The target is a DUF3887 domain-containing protein from Myroides.

Target sequence: MKKNIYLLILILLGSIQGFSQDMTKMSDEEIIKKSKEIAFNYINTDSFFNNSRVDNDMIVKTKVFLIKKEDEILKGNSNYKEGDKLIYIAYYRIDITQIPQAVIYIRLKDSKLVSKMRGTDGMGLDL

Starting antibody Fv (heavy chain H: and light chain L:, each numbered sequentially): VH: EVQLVQSGAEVKKPGASVKVSCKASGYSFRFYAHHWVRQAPGQGLEWIGGIFPLLDITKYRRKFQGRVTMTADTSTSTVYMELSSLRSEDTAVYYCTRLGVLRRSYVFDYWGQGTLVTVSS VL: DVQVTQSPSSLSASVGDRVTITCRSSQSLLLNKENIGLSWYLHKPGKAPQLLIYGASNRASGVPDRFSGSGSGTDFTLTISSLQPEDFATYYCLQLLQYPNTFGQGTKVEIK

Co-folded model of the target and the binder:
């Protein structure tokens, strides 16, 4: 999976080890900054988001949270478990603040995307 | 099966507060926003506000801002709506509902049974 | 705020009649060319509201074929092709695209 992206995005993602980056020891500010970079690039290059691209003028909401035992698995992903830390990153159009344009969940331990949603595919993530 | 079960009817005096509970079951509670809607006698449905437990985000209709507080207890899968400084015009049936998605459309797909709150001298 | 206006406010009809209710929004409810925030609800006294139509035109699970929704952008219609005894209720459209979430004022369908 990562070999075709490996050389081109090394500087963009800030990792060269050919494996995931552990963000659990970073400051909150660093986690948010790196996670937004990963999400922005993924949303604007992946075909899933062809009709839901984002830009720097959009409102971005982020939240770091811990997966609890009582949680059900997020739609489309069963790879996380109780105790994992994730970051939620959602992009909103300025004129439409109830429905996010794009949503990305990233696991902090390895910087891997664990779920993605277009605004029309998501669960009621925001009010 | 998805269910929302609300607390029982309340009778209150003007100036008091009321706290209505809504217990969810059958789904991943904190990954869904929950909203409150009321219907006063002879009136239509009126949206009050909502809460998204995962992010601990609330949004209130402007006329209720300052009088309403919505909270969630993820360990019991329960949302609460507290309305303070009650007036006679707050007499209504209060519903909790879940914000869901069907084929990319946002909807209120499941509703609690309603809680009658009566405010009278 | 997005205003959502229903017409008529009430109507009287007989079993078997075709009933049409309109909902007009003060702003377009399209997002990415889709009507994702417009839905229709049925409400009877003493019961919770019930979802009928989502995304302007799709029937919710268990909703009979006599209910249909149409329209796009700002103008929407709920049609009951042959009214049944259980359909006497108040009907609401709702926009969930922009805060505050707004219901139409309701259309009461009464037995003639």
């Amino acid at each position: 999976m990562k070999k075709n992206i490996y050389l081109l995005i090394l500087i963009l993602l800030g990792s060269i080890q050919g494996f995931s980056q552990d963000m659990t020891k970073m400051s909150d500010e660093e986690i948010i900054k790196k996670s937004k970079e990963i999400a922005f690039n993924y949303i604007n290059t992946d075909s899933f988001f062809n009709n839901s691209r984002v830009d720097n003028d959009m409102i971005v909401k982020t939240k770091v949270f811990l997966i609890k035992k009582e949680d059900e698995i997020l739609k489309g992903n069963s790879n996380y478990k109780e105790g994992d830390k994730l970051i939620y990153i959602a992009y909103y159009r300025i004129d439409i603040t109830q429905i996010p344009q794009a949503v990305i969940y990233i696991r902090l331990k390895d910087s891997k995307l664990v779920s993605k949603m277009r605004g029309t595919d998501g669960m009621g993530l925001d009010l | 099966e998805v269910q929302l079960v609300q607390s029982g009817a309340e009778v209150k005096k003007p100036g008091a507060s009321v706290k209505v509970s809504c217990k969810a079951s059958g789904y991943s509670f904190r990954f869904y926003a929950h909203h409150w809607v009321r219907q006063a006698p002879g009136q239509g449905l009126e949206w009050i506000g909502g809460i998204f437990p995962l992010l601990d985000i609330t949004k209130y209709r402007r006329k209720f801002q300052g009088r309403v507080t919505m909270t969630a207890d993820t360990s019991t899968s329960t949302v609460y709506m507290e309305l303070s400084s009650l007036r006679s015009e707050d007499t209504a049936v209060y519903y909790c509902t879940r914000l869901g998605v069907l084929r990319r459309s946002y909807v209120f797909d499941y509703w609690g049974q309603g809680t009658l709150v009566t405010v009278s001298s | 705020d997005v205003q959502v206006t229903q017409s008529p406010s009430s109507l009287s009809a007989s079993v078997g009649d075709r009933v049409t209710i309109t909902c007009r929004s003060s702003q377009s409810l399209l997002l990415n060319k889709e009507n994702i925030g417009l839905s229709w609800y049925l409400h009877k006294p003493g019961k919770a509201p019930q979802l009928l139509i989502y995304g302007a035109s799709n029937r919710a699970s268990g909703v009979p074929d006599r209910f249909s929704g149409s329209g796009s952008g700002t103008d929407f219609t709920l049609t009951i092709s042959s009214l049944q005894p259980e359909d006497f209720a108040t009907y609401y459209c709702l926009q969930l695209l922009q805060y505050p979430n707004t219901f139409g004022q309701g259309t009461k369908v009464e037995i003639k």

All structures and binding changes described here were predicted by computation, and none was confirmed by measurement.

The first step was H:R30H + H:A33Y, both in CDR-H1, and with this pair predicted binding weakened. H:Arg30 had formed a salt bridge with target Asp71, hydrogen-bonded to the backbone of Leu66 and rested against Lys68 despite their like charges. H:Ala33 had no stable contact. The variant could not be placed reliably on the target, so its contacts were unknown. Losing the arginine was a plausible cost, but the tyrosine may also have contributed.

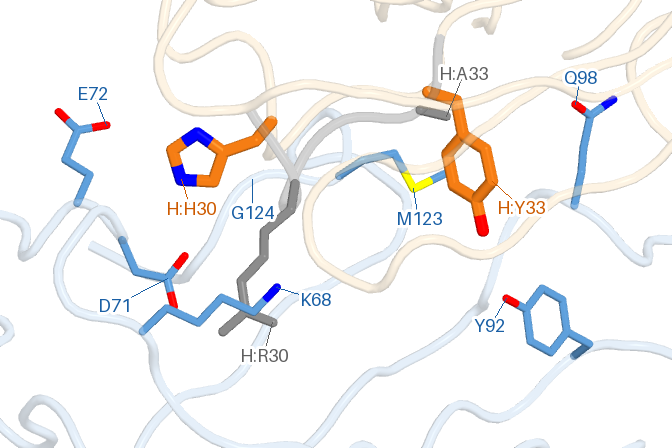
H:R30H + H:A33Y near target Lys68, Asp71 and Met123, with old side chains in gray, new ones in orange and target residues in blue. Dashes in these pictures mark polar contacts in a single prediction; only those that persist from model to model count as bonds in the text.

The L:L97V variant, in CDR-L3, showed essentially unchanged binding in the prediction. The leucine had packed against target Ile96, whereas the shorter valine only grazed Ile96, Thr97 and Gln98. Nearby, L:Leu31 traded packing against target Arg93 for a backbone hydrogen bond to it, and L:Leu96 lost its backbone bond to target Gln98. These shifts may have balanced out, and the starting sequence remained the working design.

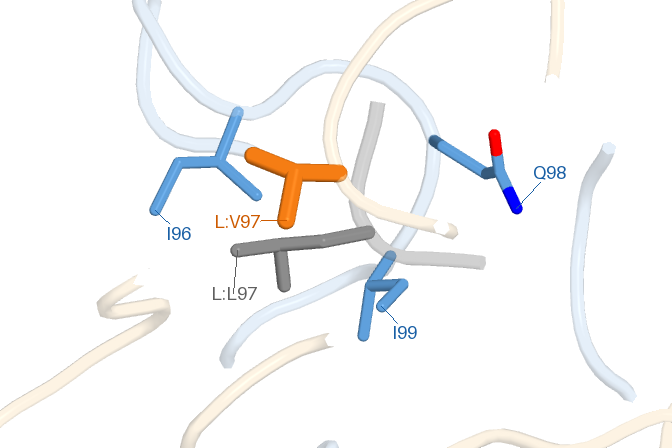
L:L97V beside target Ile96, Gln98 and Ile99.

For the binder carrying H:R104G, in CDR-H3, predicted association was favored over the working design, and the mutation was kept. The arginine had lain against target Thr120, while glycine only brushed the stretch from Gly119 to Gly122. The contacts alone did not explain the gain. One possibility is that a small, flexible residue let the loop settle more comfortably against this short helical segment.

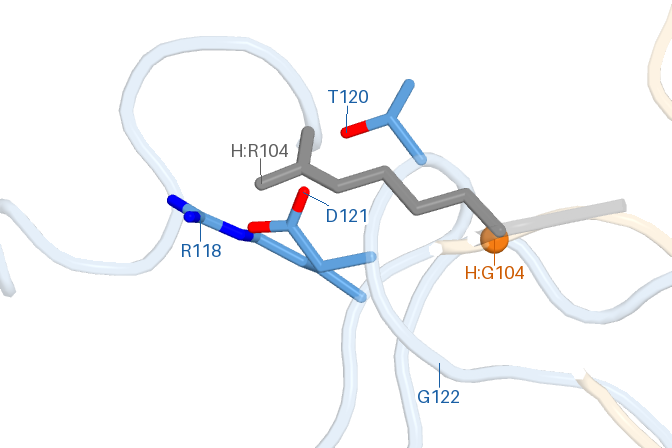
H:R104G with target Arg118, Thr120, Asp121 and Gly122.

The next step, H:Y106F in CDR-H3, gave a binder predicted to be looser than the working design, so tyrosine stayed. Both rings packed against target Ile99, and the variant even added a contact between H:Ile57 and target Lys61. The missing hydroxyl may have mattered, since H:Tyr106 had hydrogen-bonded to the backbone of target Gly119 in the starting complex. That bond was not seen in the working design at this point, however, leaving the explanation uncertain.

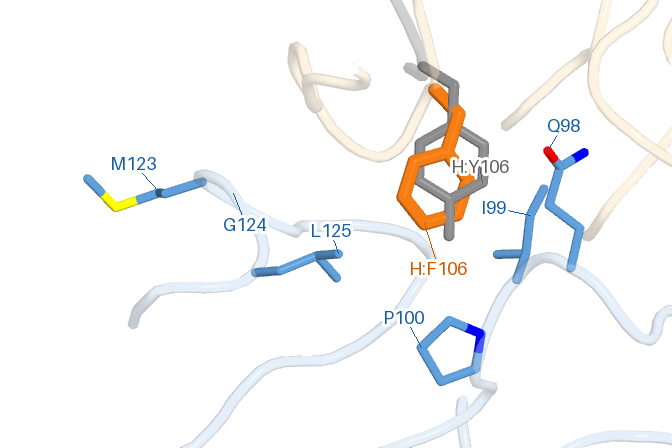
H:Y106F among target Gln98, Ile99, Pro100 and Met123.

With H:R30N + H:G104R, predicted binding weakened sharply, and neither mutation was kept. The pair removed the CDR-H1 arginine that touched target Phe65 and bonded to Leu66 and Asp71, and it reversed the helpful CDR-H3 change. No dependable model of the complex emerged. Asparagine is shorter than arginine and cannot form a salt bridge, so both mutations may have hurt, though their shares could not be separated.

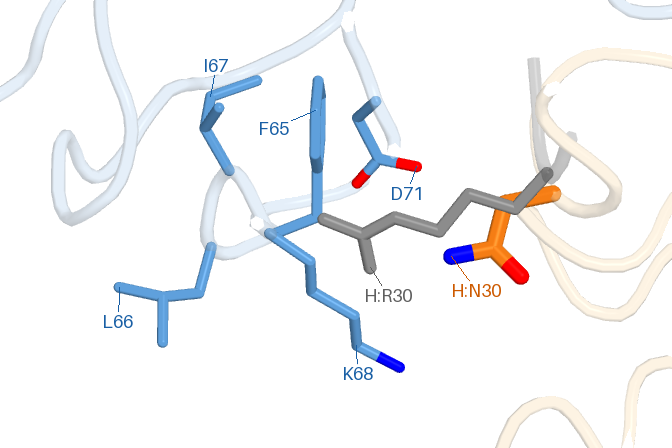
H:R30N near target Phe65, Leu66, Lys68 and Asp71.

The H:F31L variant, in CDR-H1, showed reduced binding in the model and was set aside. H:Phe31 had packed against Phe65 on a target strand, while leucine instead met Leu74 on a target helix. Both side chains are hydrophobic, which suggested that this site rewarded the broad aromatic ring and its fit against Phe65 more than greasiness alone.

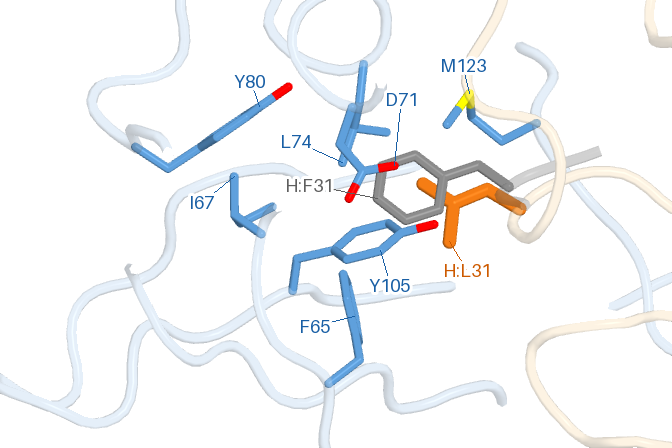
H:F31L with target Phe65, Ile67, Asp71 and Leu74.

For the binder carrying H:S28W + H:Y32A, also in CDR-H1, computed association was less favorable than for the working design, which stayed as it was. Tryptophan exchanged the serine's hydrogen bond to target Asp71 for packing against Leu74. Alanine gave up the tyrosine's contact with target Asp126, and the framework residue H:Thr74 lost its hydrogen bond to target Lys68. The new packing apparently did not cover these losses, but neither mutation was tested alone.

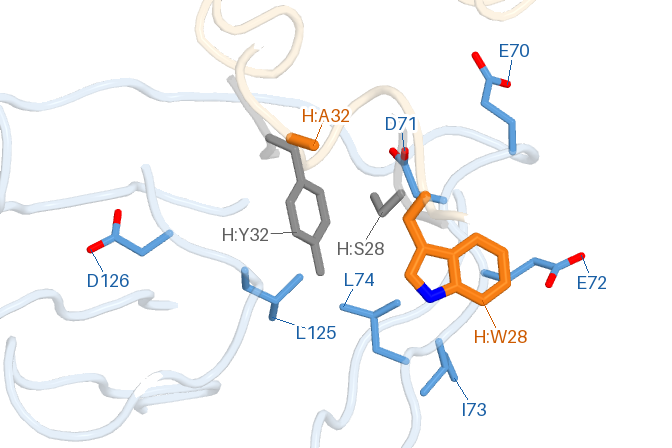
H:S28W + H:Y32A near target Asp71, Leu74 and Asp126.

In CDR-H2, H:I57D produced a binder predicted to be tighter, and it joined the working design. Isoleucine had scarcely reached Lys61 on a target strand, whereas aspartate formed a salt bridge with it. Giving the lysine an oppositely charged partner was the likely benefit, apparently enough to outweigh the loss of packing between L:Leu31 and target Ile96.

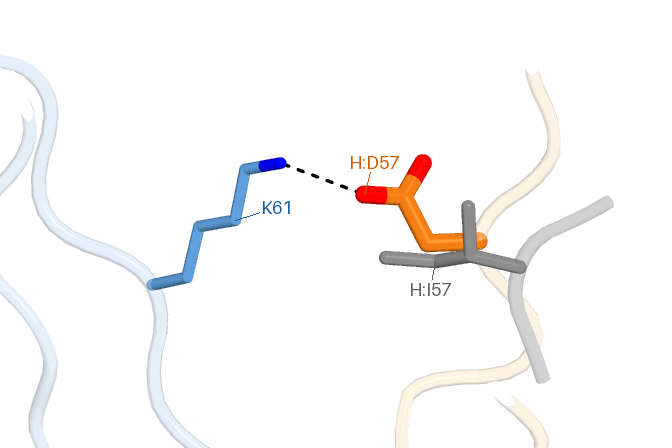
H:I57D opposite target Lys61.

With L:G37Q, in CDR-L1, predicted binding improved, and this mutation was carried forward too. Glycine had made no lasting contact, but glutamine was long enough to lie against Ile99 in a target loop. The hydrogen bond from H:Tyr106 to the backbone of target Gly119 also returned. Glutamine has a polar tip on a nonpolar stem, and it may have filled a gap beside Ile99 while supporting CDR-H3.

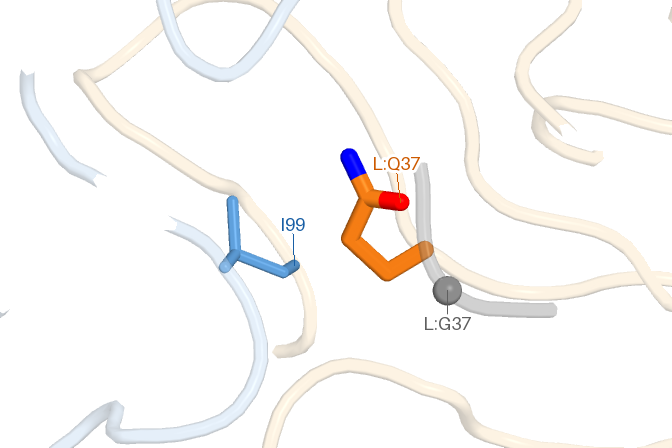
L:G37Q beside target Ile99.

The H:L102H variant showed about the same predicted binding as the working design and was not adopted. Neither leucine nor histidine engaged the target consistently. Although this position lies in CDR-H3, often the center of an antibody interface, its side chain seemed to have little part in recognition.

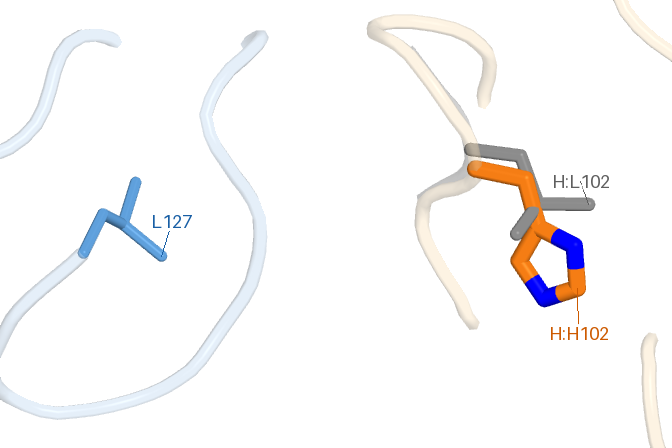
H:L102H shown with target Leu127.

For the binder carrying H:R30G, modelled association was disfavored relative to the working design, so arginine was retained. Glycine lost the salt bridge to target Asp71, the hydrogen bond to the Leu66 backbone and the packing against Lys68. It also removed the close approach of two positive charges, and H:Tyr32 picked up a contact with target Gly124, but these apparently fell short. This step isolated position 30 and supported the idea that the arginine was worth having even beside a lysine.

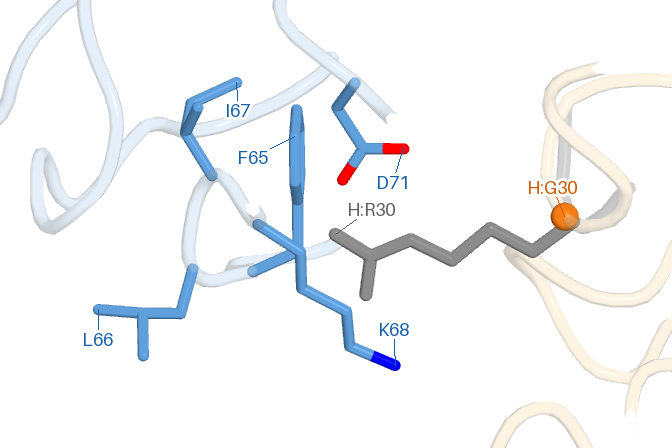
H:R30G near target Leu66, Lys68 and Asp71.

Back in CDR-H2, H:D57T gave a binder predicted to be far looser, and it was dropped. The salt bridge with target Lys61 disappeared, and threonine made no stable contact in its place. Both hydrophobic isoleucine and polar, neutral threonine had now fared worse than aspartate, pointing to negative charge as the useful property here.

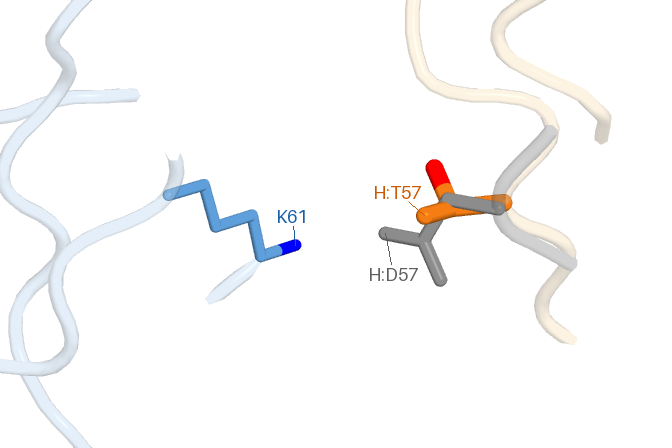
H:D57T opposite target Lys61.

With H:F52D, in the same loop, predicted binding weakened, and phenylalanine stayed. Its ring had rested against target Met123, while aspartate found no steady partner. H:Leu55 also lost its packing against target Lys63. An acid had suited the position facing Lys61, but a methionine offers no charge to pair with and probably called for a nonpolar surface.

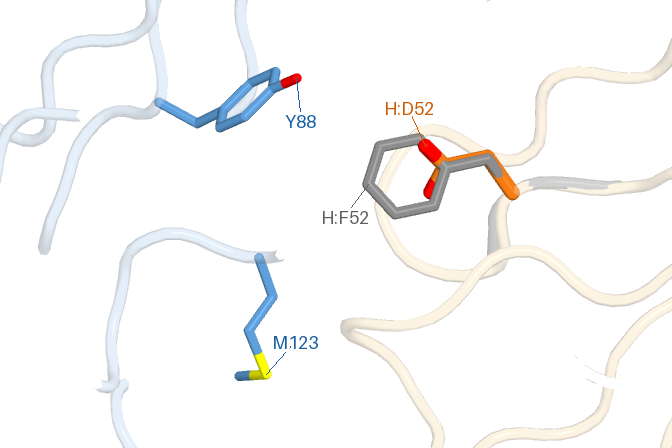
H:F52D with target Tyr88 and Met123.

The L:L31Y + L:Y99T variant showed improved binding in the prediction and became the working design. In CDR-L1, leucine had touched only target Ile99. Tyrosine kept that contact, extended to Ile96 and Thr120, and hydrogen-bonded to Gln101, while neighboring L:Asn32 gained a hydrogen bond to target Arg93. In CDR-L3, L:Tyr99 had packed against target Thr97 and Gln98, and threonine merely skimmed Gln98. The new contacts clustered around L:Tyr31, but the gain could be assigned only to the pair.

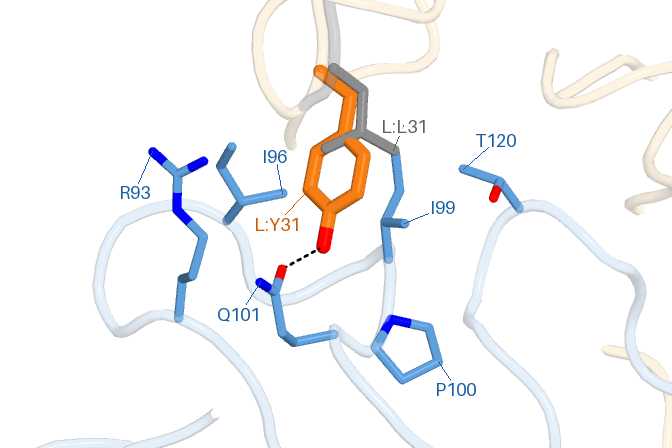
L:L31Y among target Arg93, Ile96, Ile99, Gln101 and Thr120.

For the binder carrying H:F52M, in CDR-H2, predicted association was less favorable, and the working design stood. Although hydrophobic, methionine did not preserve the contact with target Met123. H:Leu55 came away from target Lys61 and H:Thr74 lost its bond to target Lys68, while H:Phe31 gained packing against target Asp71. Taken with the aspartate result, this suggested that position 52 depended on the flat, rigid shape of the ring.

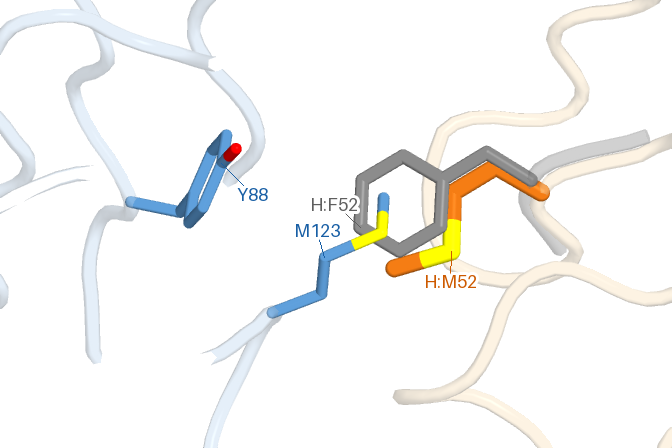
H:F52M with target Tyr88 and Met123.

In CDR-L3, L:Q98R left predicted binding on par with the working design and was not kept. Glutamine had only lightly touched target Asp95, Ile96 and Gln98. Arginine formed a salt bridge with Asp95, hydrogen-bonded to its backbone and packed against Ile96. However, it also approached the positive charge of target Arg93, which lost its bond to L:Asn32. Elsewhere, H:Phe31 reached target Gly124, and H:Lys59 bonded to the backbone of target Thr97 while nearing the like-charged Lys61. The added attractions and repulsions may have cancelled.

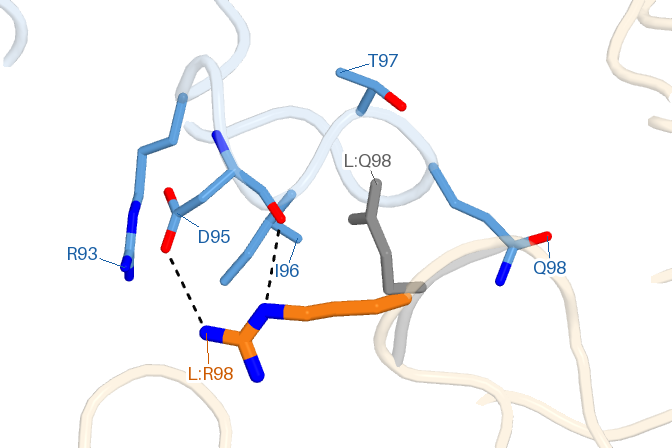
L:Q98R near target Arg93, Asp95 and Ile96.

The best design overall combined H:I57D + H:R104G + L:L31Y + L:G37Q + L:Y99T. It was predicted to bind far better than the start, and its interface was modelled with confidence.

Final sequence: VH: EVQLVQSGAEVKKPGASVKVSCKASGYSFRFYAHHWVRQAPGQGLEWIGGIFPLLDDTKYRRKFQGRVTMTADTSTSTVYMELSSLRSEDTAVYYCTRLGVLRGSYVFDYWGQGTLVTVSS VL: DVQVTQSPSSLSASVGDRVTITCRSSQSLLYNKENIQLSWYLHKPGKAPQLLIYGASNRASGVPDRFSGSGSGTDFTLTISSLQPEDFATYYCLQLLQTPNTFGQGTKVEIK

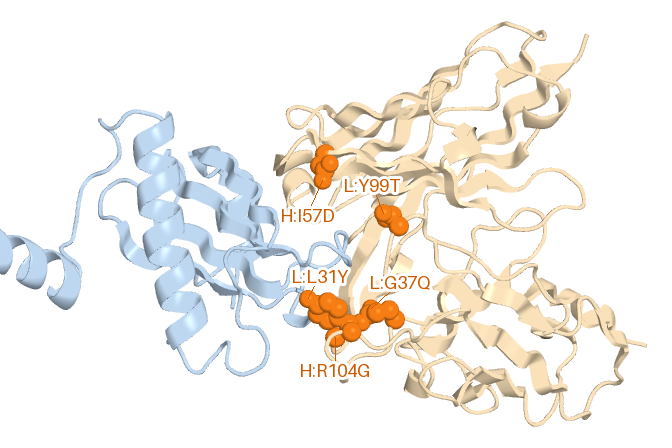
The whole final complex, with the target in pale blue, the binder in pale orange and side chains that differ from the start as orange spheres.

On the heavy chain, the predictions favored charge pairs flanking a hydrophobic patch. H:Arg30 paired with target Asp71, and H:Asp57 with target Lys61. Aromatic rings were preferred at H:Phe31, against target Phe65, and at H:Phe52, against target Met123, while H:Leu54 and H:Leu55 covered target Lys63 and Tyr88. CDR-H3 did best with the small H:Gly104, which ended up in a backbone-to-backbone hydrogen bond with target Thr120, and with H:Tyr106, which packed against target Gln98 and Ile99 and bonded to the Gly119 backbone.

On the light chain, the predictions favored side chains large enough to reach the target loop around Ile96 and Ile99: L:Gln37, and L:Tyr31 as tested together with L:Thr99. Across the interface, they argued against removing either heavy-chain salt bridge, replacing the two phenylalanines with nonaromatic residues, or stripping the hydroxyl from H:Tyr106. They offered no clear reward for changing a side chain that missed the target, or for adding a salt bridge at L:98, where it came with a like-charged neighbor.